# Side-chain changes in a minibinder against a staphylococcal pathogenicity island protein

Target, a pathogenicity island protein from Staphylococcus: MNWNKEDLLCEFEVLKDKINDVLTAHTWHGDDMYRFKDLTNNNAREHYVMGYIESRIQHEQTTDLLTMYLERFDSLTAQFSKLLEKEKNASPQAGKQNDDAQNKIFK

Starting binder, 80 residues: SDIDAYRGLLIMTYEFLFEFALQEFYERRVAQGASEEDAEAVVEEFEALFEEVAEAFRNGEISQEEFQRAVDGYYEALRQ

The predicted pose of the binder on its target:
Amino acid sequence: MNWNKEDLLCEFEVLKDKINDVLTAHTWHGDDMYRFKDLTNNNAREHYVMGYIESRIQHEQTTDLLTMYLERFDSLTAQFSKLLEKEKNASPQAGKQNDDAQNKIFK
Amino acid sequence: SDIDAYRGLLIMTYEFLFEFALQEFYERRVAQGASEEDAEAVVEEFEALFEEVAEAFRNGEISQEEFQRAVDGYYEALRQ
Repeated sequence: MNWNKEDLLCEFEVLKDKINDVLTAHTWHGDDMYRFKDLTNNNAREHYVMGYIESRIQHEQTTDLLTMYLERFDSLTAQFSKLLEKEKNASPQAGKQNDDAQNKIFK
Repeated sequence: SDIDAYRGLLIMTYEFLFEFALQEFYERRVAQGASEEDAEAVVEEFEALFEEVAEAFRNGEISQEEFQRAVDGYYEALRQ
């Protein structure tokens, strides 16, 4: 892996946008599918039954995407940690200031 | 739930980007002659603001759009 810092930030921004899009779509689906608080009347039951297949597909898709985005997040943070170690080793003076009690993402 | 998991992942991703922006702000202010103590105090204030709005979003007290707008506003303030 040979990413520079700006490339990693760009990839995190892309990941953020993708997560935003999926959460937006999932929220809209939930608002439509579960617009009734419960299934105590026939209109609520008919609405829920008519939307079953779409809801199952949406659930499968968002579960798959969540798994992929979690793996992407972990991969990007691991790559960033490697970049910080390279910068610390290339500048030994900077190594004294990495990630200690402040718990910030320092270069 | 899936919504909770997505909210959490979104918050973590924003937090990573926000921490980067805070570090760049800190370094810029110190290079401009601000004391480390003064620069750190501003960083801590923005960290508290982010944590407050992220918790409200996690709990469903504000919308995704409201969360994004608040954090974008913090980004703009840090670029000053």

The site is helical, with a hydrophobic strip that includes target F12, I19, L23, L66 and F73, bordered by polar E13, K16, N20 and T24. The binder lays helix 1 along the strip, while helix 3 reaches the border. All structures and binding outcomes here are computed, not measured. Each variant is built on the best design so far, the incumbent, and compared with it.

## D to N at position 2

Binder D2, early in helix 1, hydrogen-bonds to target H59. For this variant, predicted binding improves greatly, and it becomes the incumbent. N2 hydrogen-bonds to target T62 and T63 and rests against H26, while binder R7 gains contact with target L23. A neutral amide, able to donate as well as accept hydrogen bonds, may suit these threonines better.

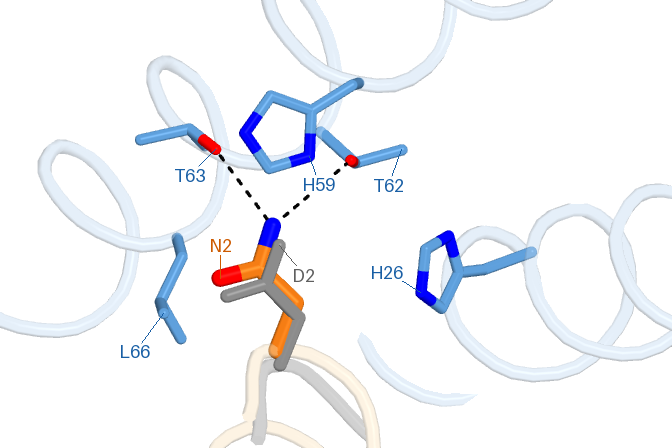
D to N at position 2, with the old side chain gray, the new one orange, and target H26, H59, T62 and T63 blue. The close-ups each come from a single predicted structure, whose polar contacts are dashed; only those that persist from model to model count as bonds in the text.

## F to D at position 20

Binder F20, further along helix 1, lies against target L9 and F106. The variant is expected to bind far less tightly than the incumbent. No reliable pose emerges; plausibly, a small charged group cannot replace a ring among hydrophobic neighbors.

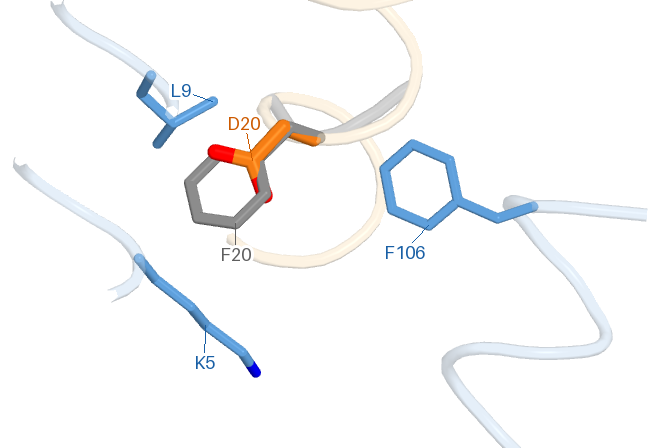
F to D at position 20, overlaid on the incumbent's pose, with target K5, L9 and F106.

## E to Q at position 65

Binder E65, in helix 3, has no lasting contact with the target. Carrying Q, the binder is predicted to attach about as firmly, so the incumbent stays. Q65 is equally uninvolved, and new contacts from binder Q23 and E27 to target N103 and Q102 bring no evident benefit.

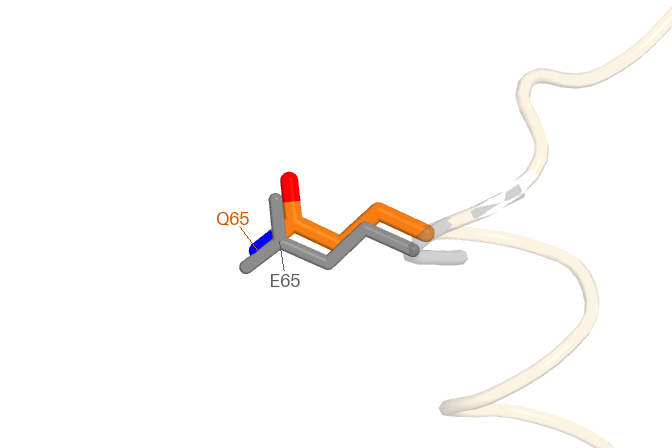
E to Q at position 65, with no target residue near enough to draw.

## Y to N at position 14, Q to E at 23, Y to K at 75

Binder Y14 touches target K16, binder Q23 meets target A101 and I105, and Y75 in binder helix 3 grazes target E13. Together the changes are favorable for predicted binding, and all are carried forward. N14 still touches target K16, E23 meets target Q102 and I105, and K75 forms a salt bridge with target E13, though near the like-charged K16. The bridge may help, but no change is isolated.

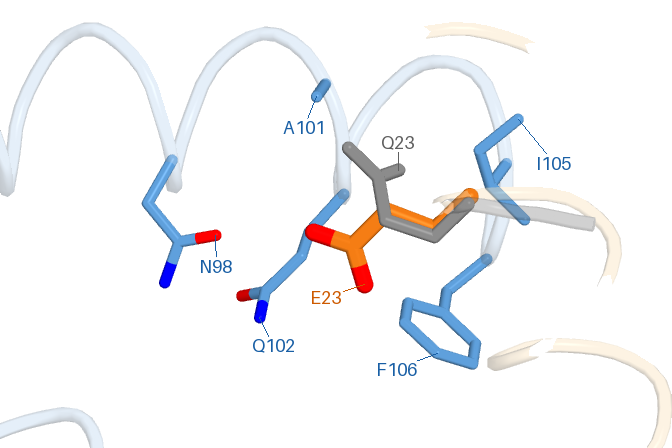
Q to E at position 23, with target A101, Q102 and I105.

## L to H at position 9, E to R at 19, E to S at 23

Binder L9 nestles among target I19, Y69, L70 and F73, while binder E19 and E23 both reach target I105. Computed binding deteriorates sharply, leaving no dependable pose. A polar histidine in that hydrophobic cluster is one suspect, although the other changes may contribute.

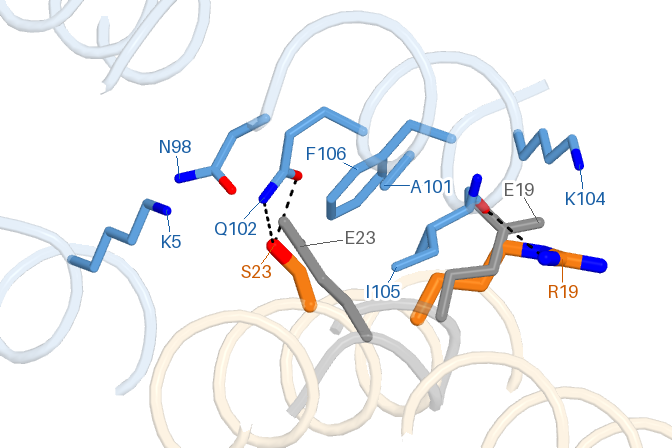
E to S at position 23 and E to R at 19, with target Q102, I105 and F106.

## Y to F at position 6

Binder Y6 contacts target V22, L23, T62 and L66, hydrogen-bonding to the backbone of T62 and L66. By prediction, the variant may well bind as tightly as the incumbent, which stays. F6 keeps the packing without the hydrogen bonds, suggesting that the hydroxyl is dispensable.

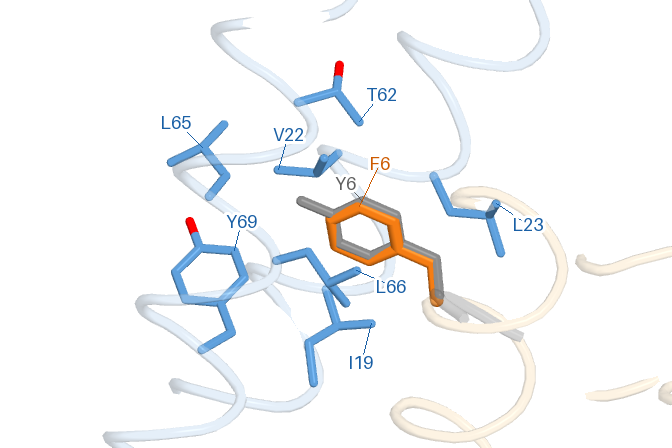
Y to F at position 6, with target V22, L23, T62 and L66.

## T to I at position 13, F to D at 20, Q to A at 68

Binder T13 touches target K16 and F73, binder F20 now meets target K5 and L9, and binder Q68 hydrogen-bonds to target N20. With these changes, the binder is expected to attach far less firmly. Its placement is uncertain, and D20, already harmful alone, could suffice to explain the loss.

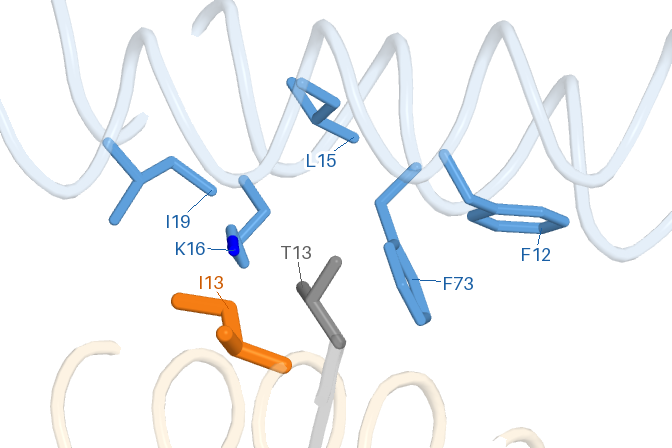
T to I at position 13, with target F12, K16 and F73.

## F to W at position 16

Binder F16 sits against the rings of target F12 and F80. The change is strongly unfavorable for modelled binding. There is no trustworthy pose to inspect, but tryptophan may be too bulky for this aromatic niche.

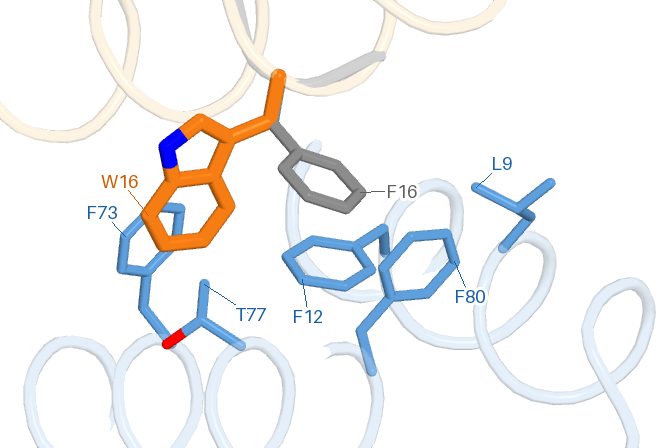
F to W at position 16, overlaid on the incumbent's pose, with target F12, F73 and F80.

## E to T at position 19, F to D at 20, F to L at 57

Binder E19 contacts target I105 and F106, binder F20 contacts target K5 and L9, and F57 in binder helix 2 brushes target L23. Predicted binding deteriorates greatly, with no settled pose. D20 is again the likely cause, so little can be learned about its companions.

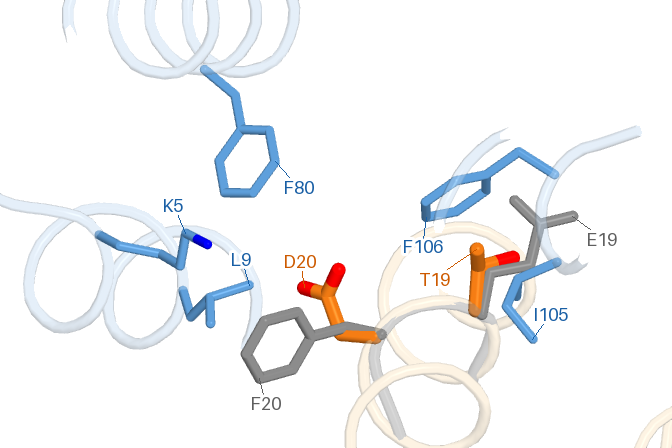
F to D at position 20 and E to T at 19, overlaid on the incumbent's pose, with target K5, L9, I105 and F106.

## F to M at position 16, E to M at 19, F to V at 20

Between them, binder F16, E19 and F20 cover target K5, L9, F12, F80, I105 and F106. The variant is computed to bind much less tightly than the incumbent. M16 keeps target F12 but trades F80 for F73, M19 has no stable partner, and V20 retains only target L9. Hydrophobicity alone seems insufficient here, though the blame cannot be apportioned.

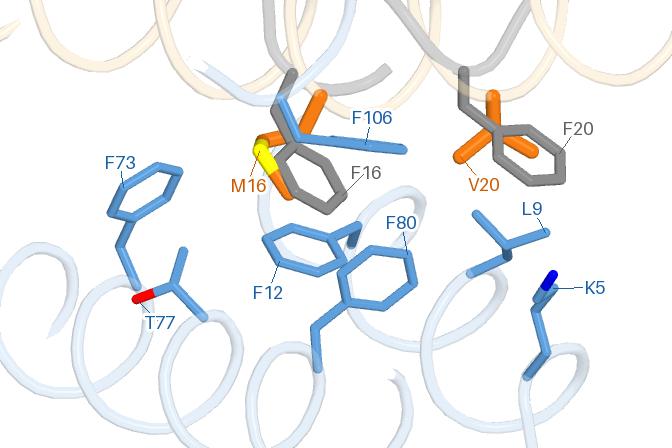
F to M at position 16 and F to V at 20, with target L9, F12, F73 and F80.

## F to D at position 20

Binder F20, against target K5 and L9, is now changed alone in the current incumbent. Carrying D, the binder is predicted to attach far less firmly. Again it finds no reliable pose, consistent with a need for nonpolar bulk here.

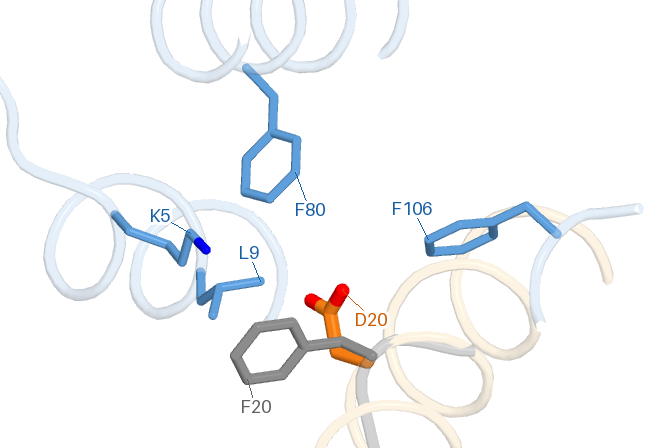
F to D at position 20, overlaid on the incumbent's pose, with target K5, L9, F80 and F106.

## Q to I at position 64

Binder Q64, in helix 3, hydrogen-bonds to target T24 and to the side chain and backbone of N20, and leans on L23. The change is highly unfavorable for predicted binding. No convincing pose remains, probably because the isoleucine side chain cannot supply those hydrogen bonds.

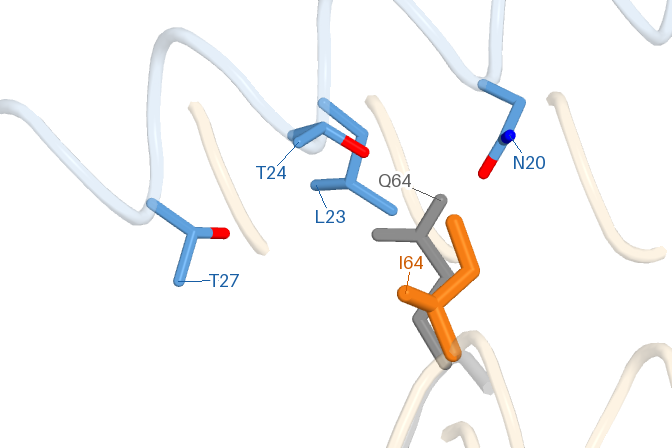
Q to I at position 64, with target N20, L23 and T24.

## L to V at position 10

Binder L10 presses against target I19 and N20. For this variant, modelled binding deteriorates steeply, and the pose becomes uncertain. Valine is shorter and less comfortable in a helix, so either lost reach or a weakened helix 1 could be responsible.

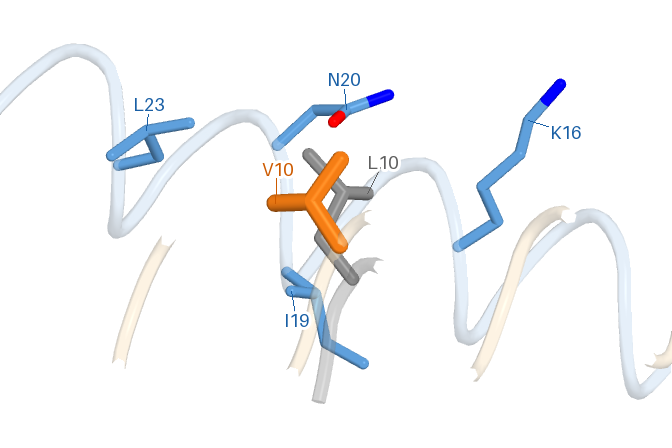
L to V at position 10, with target I19 and N20.

## V to R at position 43

Binder V43, in helix 2, only skims target I105. The variant is expected to bind about as tightly as the incumbent and is not kept. R43 approaches the like-charged target K104, and some helix 1 contacts with target I105 and F106 disappear. This edge of the site appears forgiving.

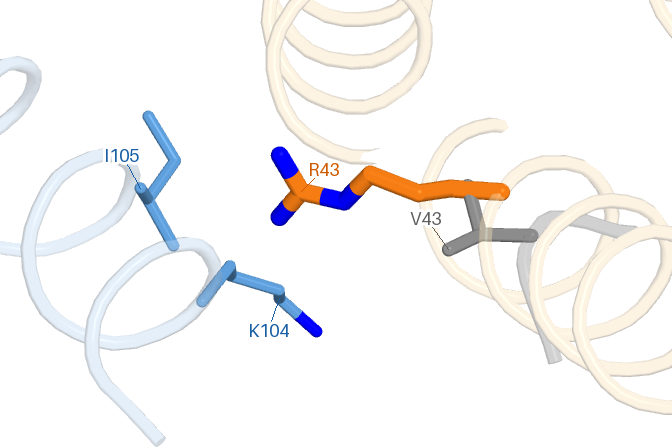
V to R at position 43, with target K104 and I105.

## Y to L at position 6

Binder Y6 still lies against target V22, L23, T62 and L66, with its hydrogen bonds to the target backbone. Carrying L, the binder is predicted to attach more firmly and becomes the incumbent. L6 keeps target V22, L23 and L66 and exchanges T62 for H26, while binder N2 now packs against target T62 instead of hydrogen-bonding to it. Since removing the hydroxyl alone is neutral, leucine's shape probably fits better than a ring.

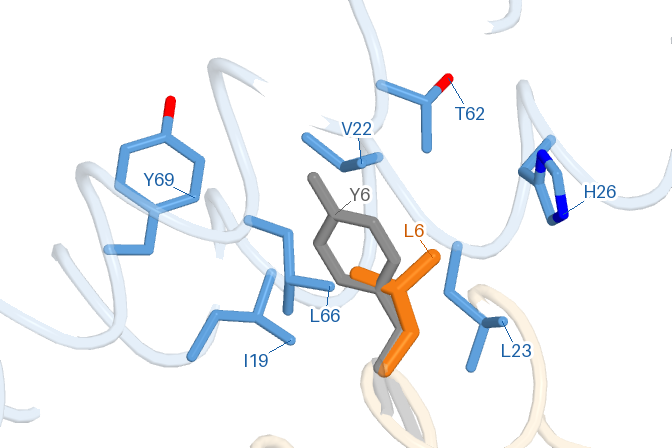
Y to L at position 6, with target V22, L23, H26 and L66.

## I to L at position 3, T to I at 13, Q to E at 64

Binder I3 touches target L23 and H26, binder T13 touches target K16 and F73, and binder Q64 hydrogen-bonds to target N20 and T24. The combination is very unfavorable for computed binding. I13 adds target F12 and L15, but L3 loses target L23, and binder E64 and Q68 lose their hydrogen bonds. The broken polar network may be the cause, echoing isoleucine at 64, but it is not isolated here.

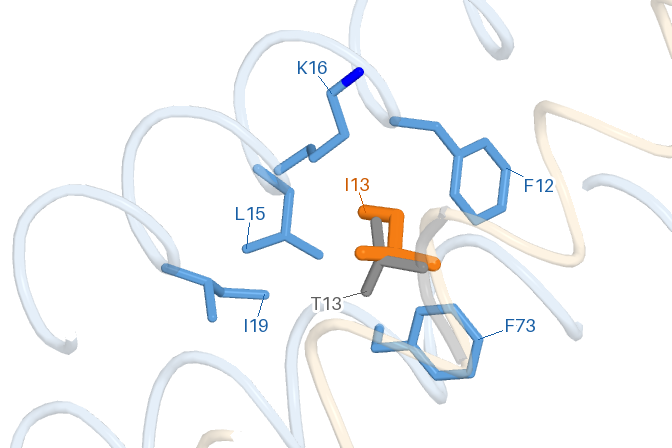
T to I at position 13, with target F12, L15, K16 and F73.

## L to V at position 6

Binder L6 sits among target V22, L23, H26 and L66. For this variant, predicted binding deteriorates, despite added contacts elsewhere. V6 reaches only target V22 and L23, suggesting that valine is too short for a pocket that leucine spans.

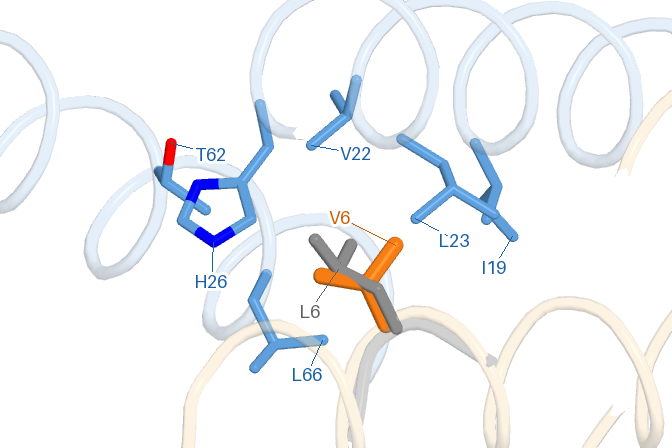
L to V at position 6, with target V22, L23, H26 and L66.

## A to Q at position 5, L to M at 17, E to L at 27

Binder A5 touches target L66, binder L17 meets target F12, E13 and K16, and binder E27 lacks a regular partner. As modelled, the variant may well bind as tightly as the incumbent, which stays. Q5 and M17 keep the same neighbors and L27 reaches target A101. Binder K75 loses its salt bridge while packing grows elsewhere, so gains and losses may cancel.

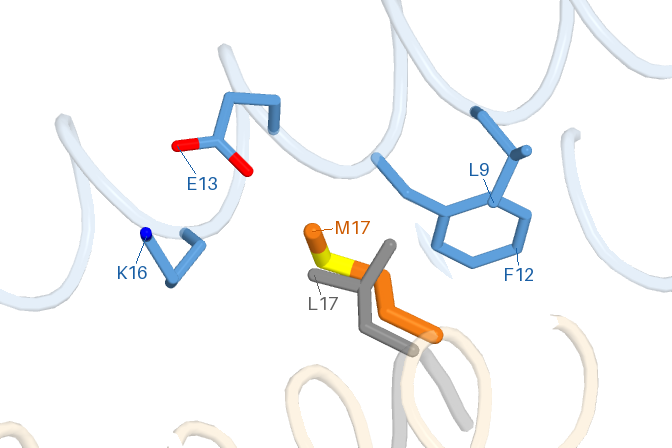
L to M at position 17, with target F12, E13 and K16.

## E to Q at position 23

Binder E23 hydrogen-bonds to target Q102 and rests against it and I105. Restoring Q is neutral for predicted binding, so E stays. Q23 hydrogen-bonds to the backbone of target A101, Q102, K104 and I105; the contacts do not explain why this brings no gain.

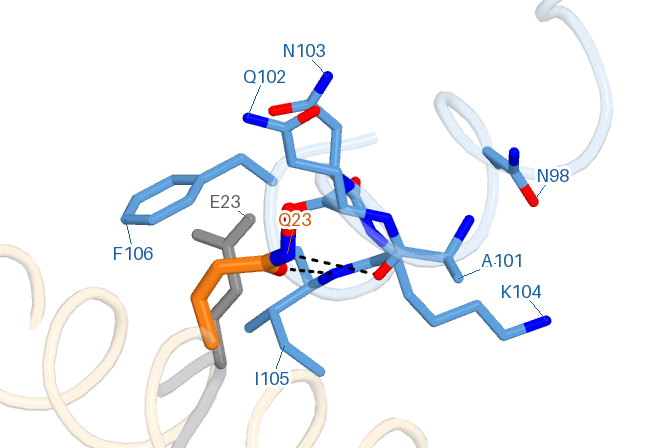
E to Q at position 23, with target A101, Q102, K104 and I105.

## The resulting design

The best design overall: SNIDALRGLLIMTNEFLFEFALEEFYERRVAQGASEEDAEAVVEEFEALFEEVAEAFRNGEISQEEFQRAVDGYKEALRQ

It carries D to N at position 2, Y to L at 6, Y to N at 14, Q to E at 23 and Y to K at 75. Its modelled interface is confident, and its predicted binding is far better than that of the start.

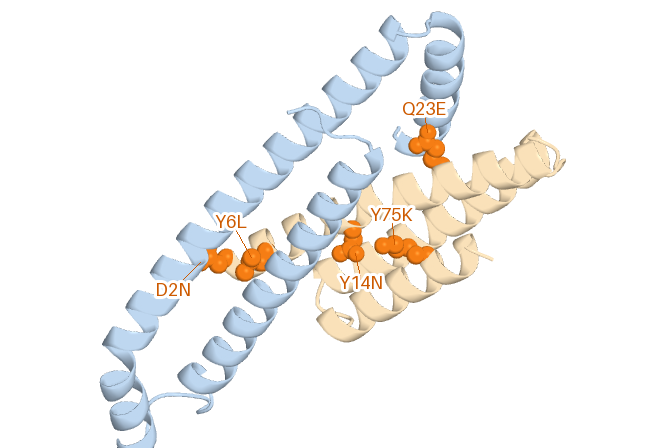
The final complex, with the target pale blue, the binder pale orange, and side chains that differ from the start as orange spheres.

## What this target wants from a binder

The predictions favor a helix with closely fitted hydrophobic side chains. Binder position 6 does best with leucine, ahead of the aromatic rings or valine. Position 10 prefers leucine to valine, position 16 phenylalanine to tryptophan, and position 20 phenylalanine to aspartate. Binder L9 and L17 complete this face, though neither is tested alone.

Around it, the predictions favor neutral amides: binder N2 beside target T62 and T63, and binder Q64 against target N20 and T24. Binder K75 opposite target E13 is supported only as part of a group, and binder positions 23, 43 and 65 tolerate the single changes tried.

On the same computed evidence, a binder should avoid negative charge at position 20, extra bulk at 16, shortened side chains at 6 and 10, and the loss of hydrogen bonding at 64.